A phenylalanine in a loop near the end of the chain marks this site on the gamma subunit of 2-oxoglutarate ferredoxin oxidoreductase from Eubacteriales. Our binder is a nanobody. All structures and binding effects here are predicted by computation, and none is measured.

Target: MLKEFRLSGTGGQGIILAAILLAEGATRQGLNVVQTQSYGPEARGGASKAEVKISDEPIDYPKVEMPELLLALSQEAYDKYHNSVQERGIIIVDEDLVPHTVNTNCQLFKIPFTRLAKENIGKEIVTNIVALGAIAALTKELDSTSILEALQQRIPSHLLDINLDAYNLGYKQGVQAYAQSQTFTRLEQNSQ

Starting nanobody: EVQLVESGGGLVQAGGSLRLSCAASGRISGILIMGWFRQAPGKERTFVARILTGFDEPYYADSVKGRFTISRDNAKNTVYLQMNSLKPEDTAIYYCAALAKMYSDGSALYWGQGTQVTVSS

Computed backbone of the complex, before any changes:
Amino acid sequence: MLKEFRLSGTGGQGIILAAILLAEGATRQGLNVVQTQSYGPEARGGASKAEVKISDEPIDYPKVEMPELLLALSQEAYDKYHNSVQERGIIIVDEDLVPHTVNTNCQLFKIPFTRLAKENIGKEIVTNIVALGAIAALTKELDSTSILEALQQRIPSHLLDINLDAYNLGYKQGVQAYAQSQTFTRLEQNSQ
Amino acid sequence: EVQLVESGGGLVQAGGSLRLSCAASGRISGILIMGWFRQAPGKERTFVARILTGFDEPYYADSVKGRFTISRDNAKNTVYLQMNSLKPEDTAIYYCAALAKMYSDGSALYWGQGTQVTVSS
């Protein structure tokens, strides 16, 4: 098994911390992990990315070129990276900050991460952790227990409760989006 | 890898009640959602109710809201559908369904064999 993730957005959206937590969670599961990052110049409209590879075998090539999963927290990040996602891969976008998407063979999930952080948690700064929860829900290879342990280790104790709430909210939102994609909450044609 | 076994179907008069059960077995740790669908004779299978297993949060089709209640027993890995105020229109085969986390090379959606519910006038 090899799974490749690209988390992307602008500066201040905490995508690097989210990628570190993902990588540390996978490491706690006993997986082989490589985590890398690069910055775009945010002041000049650049897009930032952080990338994670996970595998049950040694990882010999650290670069992510065609991820199976893309998180895009800004329109600019979506525009830059959506074409590089593997066929039938997963694209997750902030529903409000990525208003324009194109048709693709990828599974597209639109979740209002920023709005959820602001309205349900009360702190926009945890948008990245809400997004991390959704990634975990949509990714078979990631265990929430391991990611939650990474949160407990890395997040200062006085901020831990709000980050746990953000993670759990994002996880629930990811499960709900997945249920909708599998007709668990949609009306079938002719169902009424 | 996940097996679902329904029970509790039968014949009931209009206005009556039935309780359906769905027992899950096998590799159940990855199940995110369990729910019920139904298929009336000559019709497509349609959504009835689902519950998010990690949150015990129910959701219902409009046609059954207020009459049907979905619940779960975590210790027994069993989901229930309490059906009250039954109508002849509720006559169908009821299927239990489970949705596991996405899996790249296999089905994430599992079905039971179905249990017949017949509501007579």
């Amino acid at each position: 098994m090899l799974k490749e993730f690209r988390l992307s957005g602008t500066g201040g959206q905490g995508i690097i911390l989210a990628a570190i937590l993902l990588a540390e969670g996978a490491t706690r599961q006993g997986l082989n992990v490589v985590q890398t990052q690069s910055y775009g110049p945010e002041a000049r409209g650049g897009a930032s990315k952080a990338e994670v590879k996970i595998s049950d075998e040694p990882i010999d090539y650290p670069k992510v070129e065609m991820p199976e999963l893309l998180l895009a927290l800004s329109q600019e990040a979506y525009d830059k990276y959506h074409n590089s996602v593997q066929e039938r891969g997963i694209i997750i976008v902030d529903e409000d900050l990525v208003p324009h998407t194109v048709n693709t063979n990828c599974q597209l999930f639109k979740i209002p991460f920023t709005r959820l952080a602001k309205e349900n948690i009360g702190k926009e700064i945890v948008t990245n952790i809400v997004a991390l929860g959704a990634i975990a829900a949509l990714t078979k290879e990631l265990d929430s227990t391991s990611i939650l342990e990474a949160l407990q280790q890395r997040i200062p104790s006085h901020l831990l409760d709000i980050n746990l709430d953000a993670y759990n909210l994002g996880y629930k939102q990811g499960v709900q989006a997945y249920a909708q994609s599998q007709t668990f909450t949609r009306l079938e044609q002719n169902s009424q | 890898e996940v097996q679902l076994v329904e029970s509790g179907g039968g014949l009931v008069q209009a206005g009556g009640s039935l309780r359906l059960s769905c027992a899950a077995s096998g590799r159940i740790s990855g199940i995110l959602i369990m729910g019920w669908f139904r298929q009336a004779p000559g019709k497509e299978r349609t959504f009835v109710a689902r519950i998010l297993t990690g949150f015990d949060e129910p959701y219902y089709a409009d046609s059954v809201k207020g009459r049907f209640t979905i619940s779960r027993d975590n210790a027994k890995n069993t989901v229930y559908l309490q059906m009250n105020s039954l109508k002849p229109e509720d006559t169908a085969i009821y299927y239990c369904a489970a949705l596991a986390k996405m899996y790249s090379d296999g089905s994430a959606l599992y079905w039971g064999q179905g249990t017949q519910v017949t509501v007579s006038s």

Numbering runs sequentially along each chain, without an antibody scheme. That phenylalanine is target F184, which follows a helix bearing Y171, K172, V175 and Y178. Every mutation is in the nanobody, and each variant is compared with the parent sequence, the best design so far.

Problem. F55 rests on target Y171 and K172, L99 on Y178, A179 and Q182, and L109 on F184. What does F55->Y + L99->I + L109->I do?

Solution. The modelled interaction gets weaker. Y55 hydrogen-bonds to the target's K172 backbone but leaves Y171. I99 trades A179 and Q182 for F184, and I109 has no lasting contact. Lost packing may outweigh the new bond.

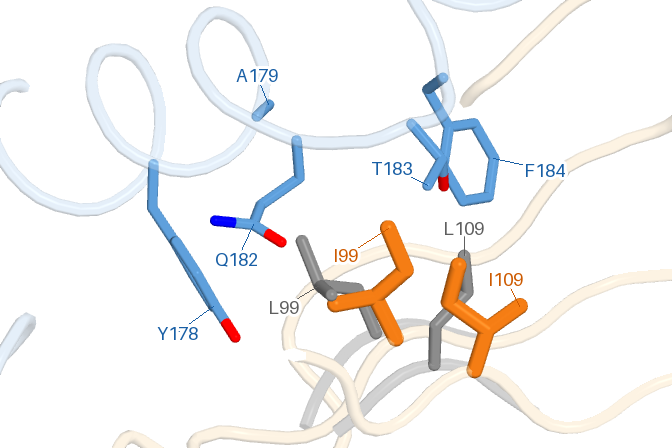
L99->I and L109->I near target Y178, Q182 and F184, with old side chains gray, new ones orange and target residues blue. These views use one predicted model apiece and draw its polar contacts as dashes; the description keeps to bonds found in a majority of the models.

Problem. K101, in CDR3, hydrogen-bonds to the target backbone at A136 and L142 and lies against K140 and Y171. Y59 has no regular partner. How does Y59->S + K101->V fare?

Solution. Much weaker in the model, with no reliable placement of the nanobody. Valine lacks lysine's reach and its amine for bonding to backbone oxygens, a likely cause, though Y59 changes too.

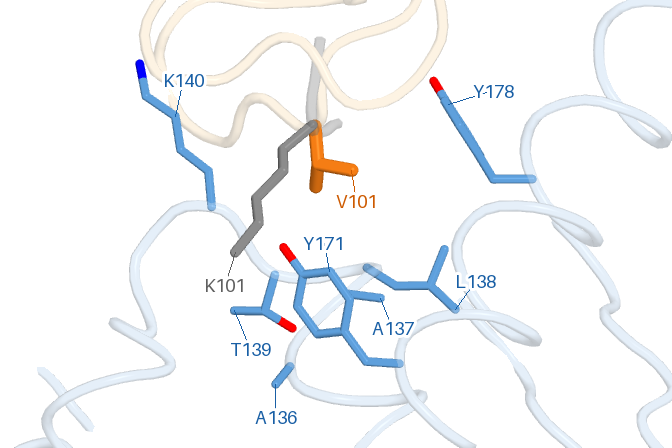
K101->V beside target A136, K140 and Y171.

Problem. R50 and L109 touch target F184, while L99 covers Y178, A179 and Q182. What follows from R50->D + L99->K + L109->S?

Solution. The modelled interaction weakens sharply, and the pose is uncertain. Aspartate and serine probably offer the target's ring too little nonpolar surface, while lysine brings charge into the packing.

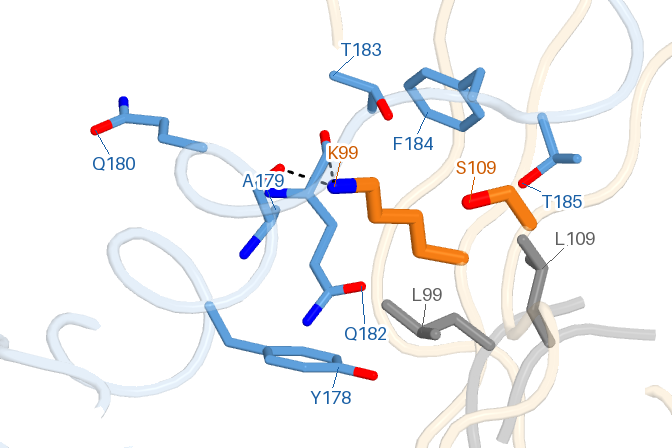
L99->K and L109->S near target Y178 and F184.

Problem. G35 grazes target F184, Y59 has no stable contact, and A100 bonds through its backbone to target Y178. What about G35->I + Y59->W + A100->V?

Solution. Predicted binding is far weaker, with no trustworthy pose. All three residues grow, so crowding is plausible, but the contacts do not identify a cause.

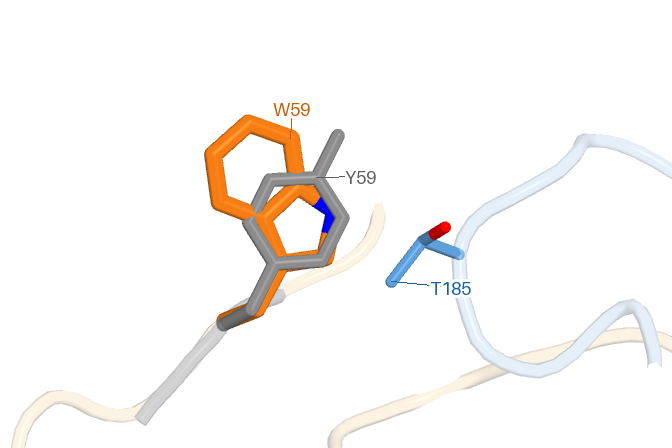
Y59->W near target T185, laid onto the parent's pose.

Problem. L32 meets target Y171, V175 and Y178, and A97 meets F184. L99 and A100 both engage Y178. Where does L32->Y + A97->M + L99->E + A100->M lead?

Solution. To a much weaker modelled interaction and no dependable complex. Larger residues may crowd the interface, and glutamate is probably costly to bury where leucine sat.

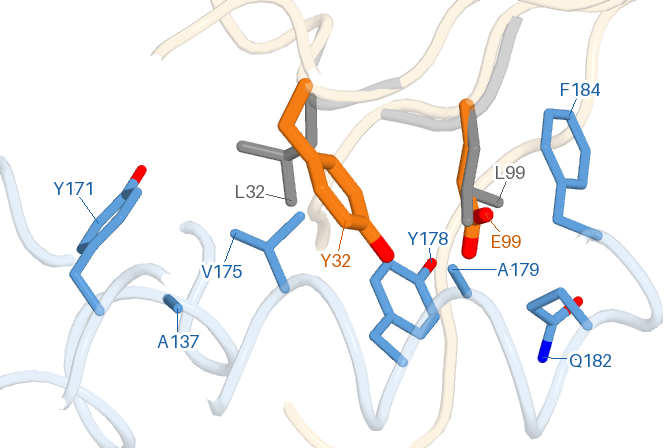
L99->E and L32->Y near target Y171, V175 and Y178, laid onto the parent's pose.

Problem. L32 lies along the target helix, and Y103 leans on target K140. What comes of L32->F + Y103->Q?

Solution. The modelled interaction weakens. F32 keeps target V175 and Y178 but loses Y171, and Q103 only brushes K140. Although K101 adds a bond to the target's T139 backbone, the thinner packing seems to matter more.

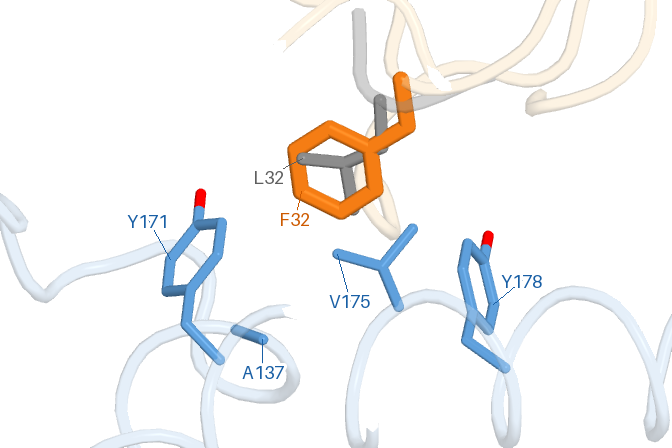
L32->F beside target Y171, V175 and Y178.

Problem. I33 touches target V175, A179 and F184, L52 touches K172, and A100's backbone bonds to Y178. How does I33->V + L52->P + A100->I compare?

Solution. It is far weaker in the model, which cannot settle on a pose. Valine shortens a packing side chain and proline may distort CDR2, but their effects cannot be separated from that of I100.

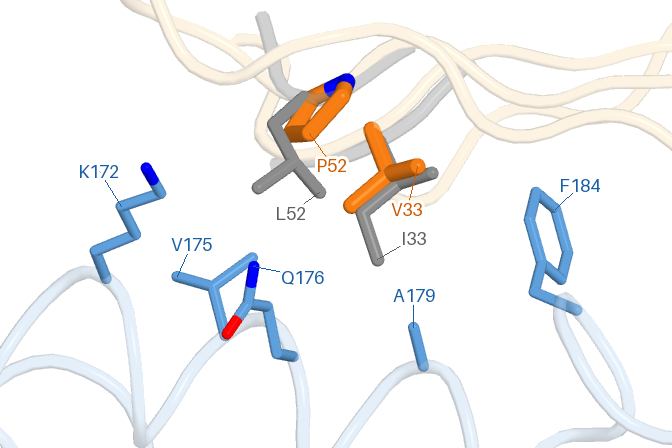
I33->V and L52->P near target K172, V175 and F184, laid onto the parent's pose.

Problem. I33 and L109 both contact target F184, with I33 also reaching V175 and A179. What happens with I33->L + L109->I?

Solution. The modelled interaction gets stronger, and this becomes the parent sequence. L33 keeps target V175 and F184 while leaving A179, and I109 holds F184 and adds Q182. In CDR2, L52 gains target V175, F55 gains N168, and E57 packs against K172. Since size and chemistry are unchanged, better-fitting branching is the likely reason. I109 also appeared in a weaker variant, so its value may depend on its neighbours.

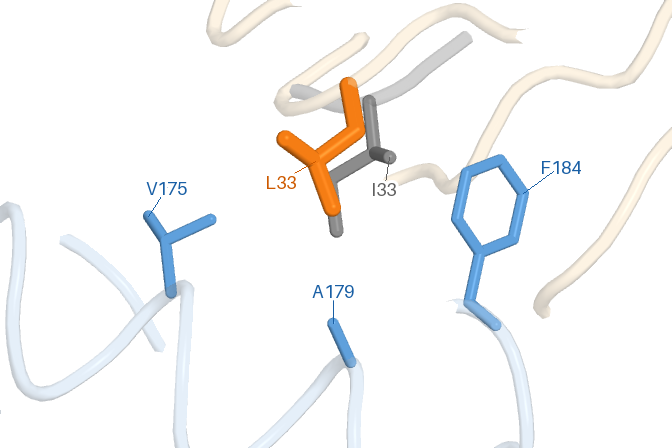
I33->L beside target V175, A179 and F184.

Problem. Now L33 contacts target V175 and F184, and I109 contacts Q182 and F184. What does L33->I + I109->V do?

Solution. Predicted binding weakens. I33 keeps the same partners, but V109 only skims target Q182, T183 and F184, and framework contacts shift along that loop. Valine may be too short, though reverting position 33 could contribute.

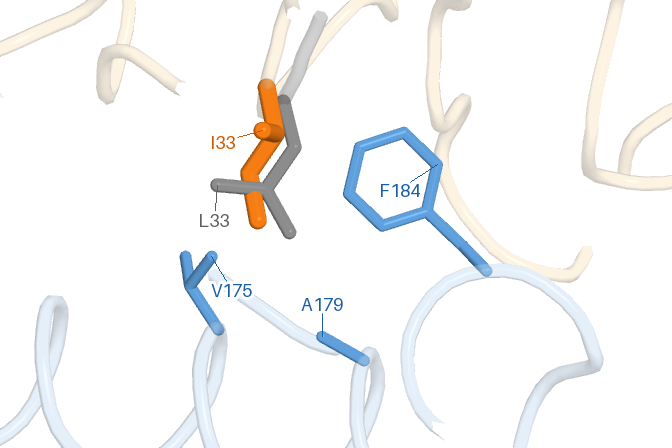
L33->I beside target V175, A179 and F184.

Problem. L33 sits on target V175 and F184, L52 on K172 and V175, and E57 forms a salt bridge with K172. What about L33->I + L52->K + E57->D?

Solution. The modelled interaction becomes much weaker, leaving the pose unresolved. K52 would put positive charge beside the target's K172, and the shorter aspartate may struggle to reach it.

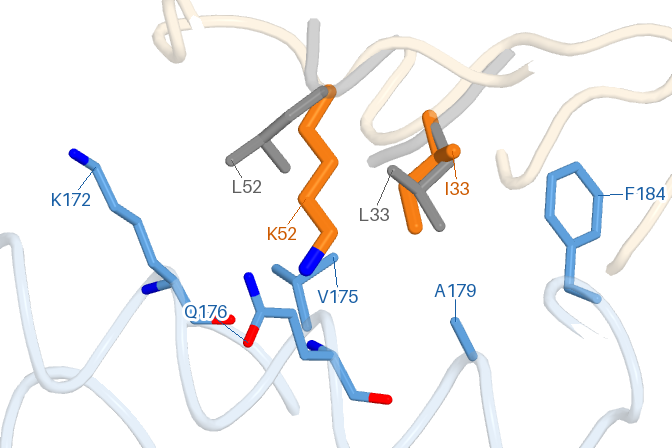
L33->I and L52->K near target K172, V175 and F184, laid onto the parent's pose.

Problem. G54 has no consistent contact, A100's backbone bonds to target Y178, and Y103 rests on K140. How does G54->R + A100->R + Y103->D fare?

Solution. We get a stronger modelled interaction and a new parent sequence. R54 hydrogen-bonds to target S144 and N168 and lies against Y171, which L32 and F55 release. R100 preserves the backbone bond. D103 keeps its packing on target K140 and adds a salt bridge. The new polar pairings plausibly explain the gain, though no mutation is tested alone.

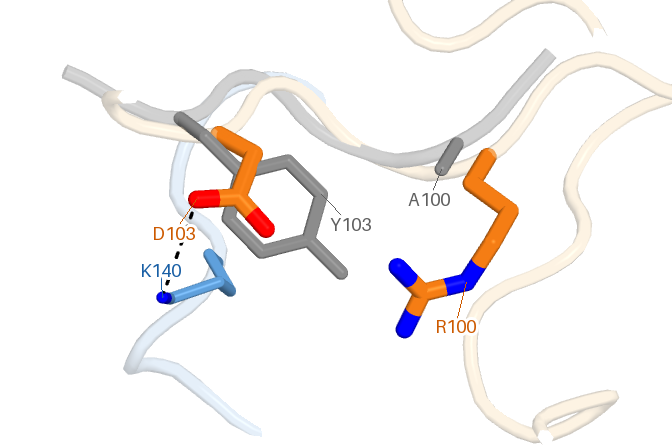
Y103->D and A100->R, with target K140.

Problem. L33 and L52 share target V175, F55 touches N168 and K172, and Y59 remains unpartnered. What follows from L33->Q + L52->K + F55->L + Y59->N?

Solution. Binding is predicted to be far weaker, with no convincing pose. Both leucines on target V175 turn polar, probably spoiling a hydrophobic patch.

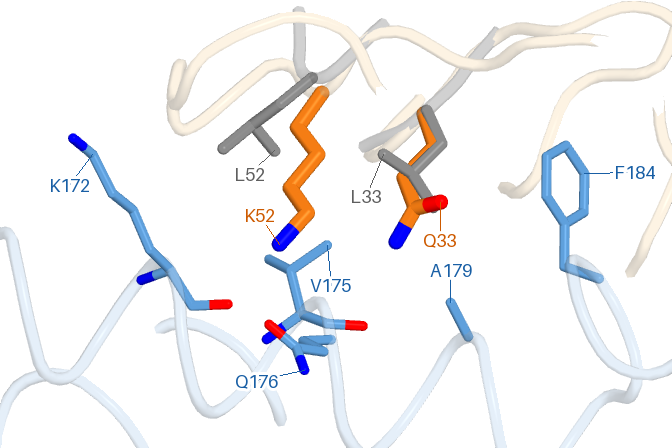
L33->Q and L52->K near target K172, V175 and F184, laid onto the parent's pose.

Problem. F55 lies against target N168 and K172, L99 now spans Y178, A179, Q182 and F184, and G106 has no lasting contact. Where does F55->G + L99->R + G106->D lead?

Solution. The modelled interaction weakens greatly, and placement is unreliable. Glycine removes a ring's worth of packing, and arginine likely suits the snug position 99 poorly.

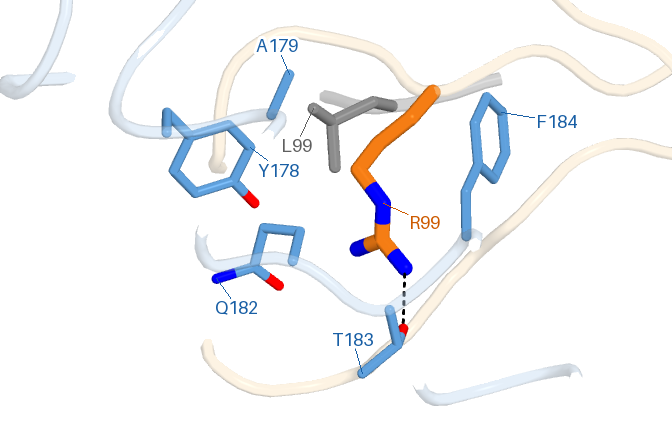
L99->R among target Y178, A179, Q182 and F184.

Problem. L32 and L33 together cover target V175, Y178 and F184. K101 bonds to the target backbone at A136, T139 and L142. What comes of L32->P + L33->M + K101->T?

Solution. A far weaker modelled interaction, without a credible pose. Threonine, like valine earlier, is probably too short to replace lysine's bonds, and proline may also reshape CDR1.

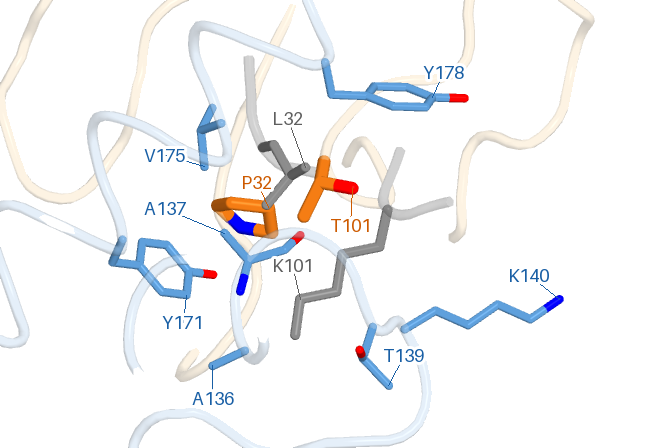
K101->T and L32->P near target A136, T139, V175 and Y178.

Problem. E57 and D103 form salt bridges with target K172 and K140 respectively, and R100's backbone bonds to Y178. What happens with E57->L + R100->K + D103->G?

Solution. The model gives a much weaker interaction and no firm pose. Both target lysines lose their acidic partners, which seems a likelier cause than the conservative exchange at 100.

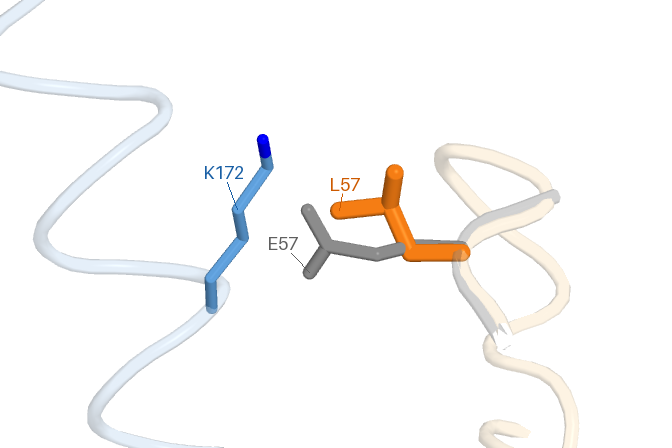
E57->L beside target K172, laid onto the parent's pose.

Problem. L32, L99 and R100 all engage target Y178, while D103 pairs with K140. How does L32->I + L99->Y + R100->E + D103->N compare?

Solution. The modelled interaction is far weaker, and the pose is in doubt. Asparagine gives up the charge facing target K140, and tyrosine may overfill position 99.

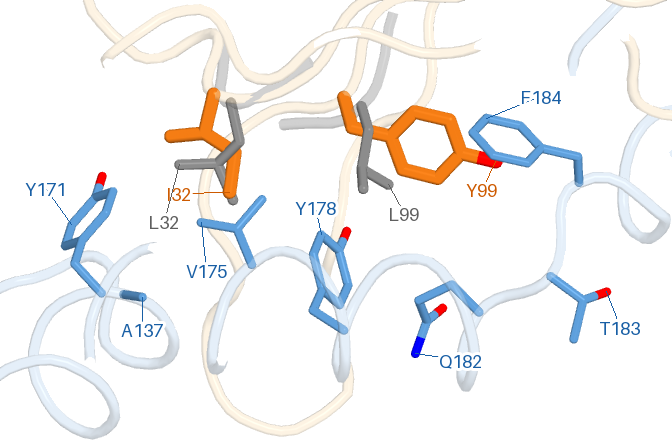
L99->Y and L32->I near target V175, Y178 and F184.

Problem. L99 fits among target Y178, A179, Q182 and F184, next to R100's backbone bond. What does L99->F + R100->I do?

Solution. Again predicted binding weakens sharply, with no secure pose. Phenylalanine is nonpolar, so shape may matter at 99 as well as polarity. Alternatively, the branched I100 may disturb the loop's backbone.

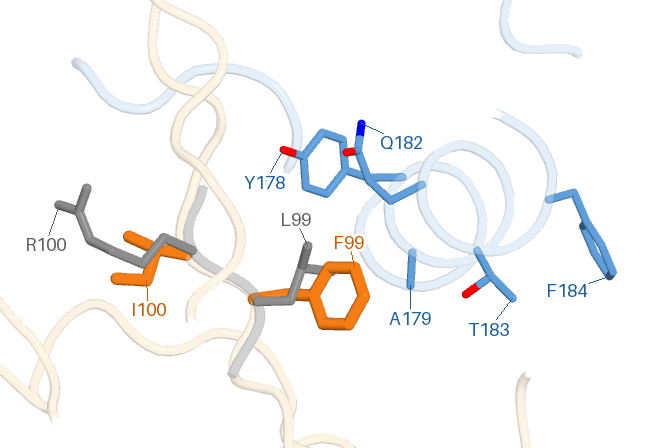
L99->F and R100->I near target Y178, Q182 and F184.

Problem. M102 contacts target I90, Q107, F109 and Y178, and also bonds to Y178 through its backbone. M34 grazes target F184, A108 grazes Y178 and Q182, and S104 has no regular partner. What about M34->V + M102->I + S104->P + A108->P?

Solution. The modelled interaction gets stronger, and all four mutations are kept. I102 loses the backbone bond but retains the packing and adds target L138. P108 settles against target Q182, while V34 and P104 remain peripheral and L52 leaves target K172. Fuller packing and a CDR3 stiffened by prolines may both contribute.

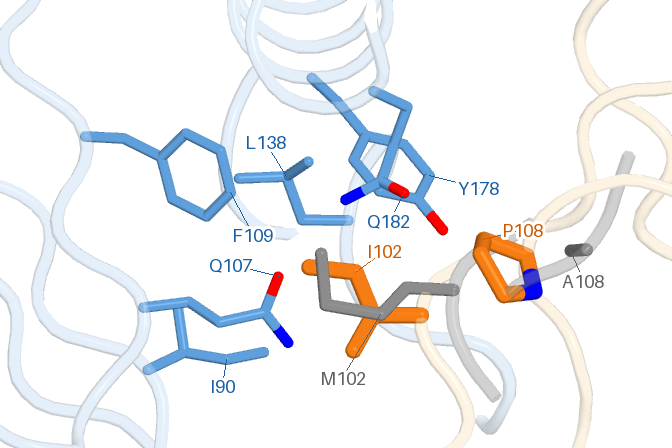
M102->I and A108->P near target I90, F109, L138, Y178 and Q182.

This variant is the best overall, with a confidently predicted interface and a far stronger modelled interaction than the start.

Final nanobody: EVQLVESGGGLVQAGGSLRLSCAASGRISGILLVGWFRQAPGKERTFVARILTRFDEPYYADSVKGRFTISRDNAKNTVYLQMNSLKPEDTAIYYCAALRKIDPDGSPIYWGQGTQVTVSS

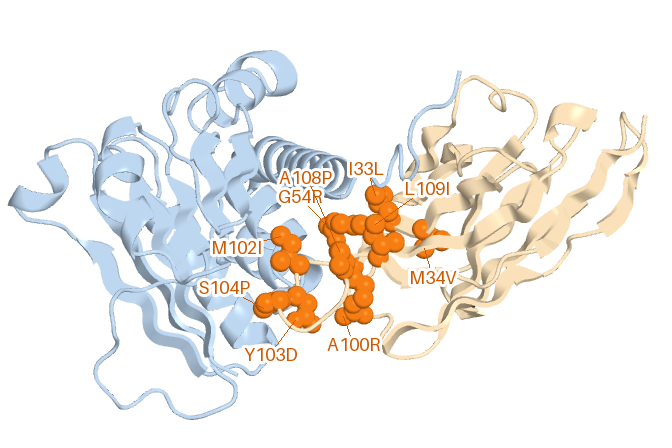
The final complex, with the target pale blue, the nanobody pale orange and side chains that differ from the start as orange spheres.

What, then, does this target want? The predictions favor nonpolar cover over its V175, Y178 and F184, supplied by binder L32, L33, L52, L99 and I109, with F37, R50 and A97 also surrounding F184. They favor a branched hydrophobic residue at binder 102, facing target I90, F109 and L138, and accommodate prolines at 104 and 108.

On the polar side, they favor binder K101 reaching the target backbone at A136, T139 and L142, and acids at 57 and 103 opposite target K172 and K140. Binder F55 rests on target N168 and K172, R54 ends up packing against Y171 without its earlier hydrogen bonds, and position 100 holds Y178 through its backbone.

The predictions argue against charged or aromatic residues at 99, short ones at 101 or 109, lysine at 52, and removing the acids. Because every variant combines mutations, these preferences remain inferences about individual positions.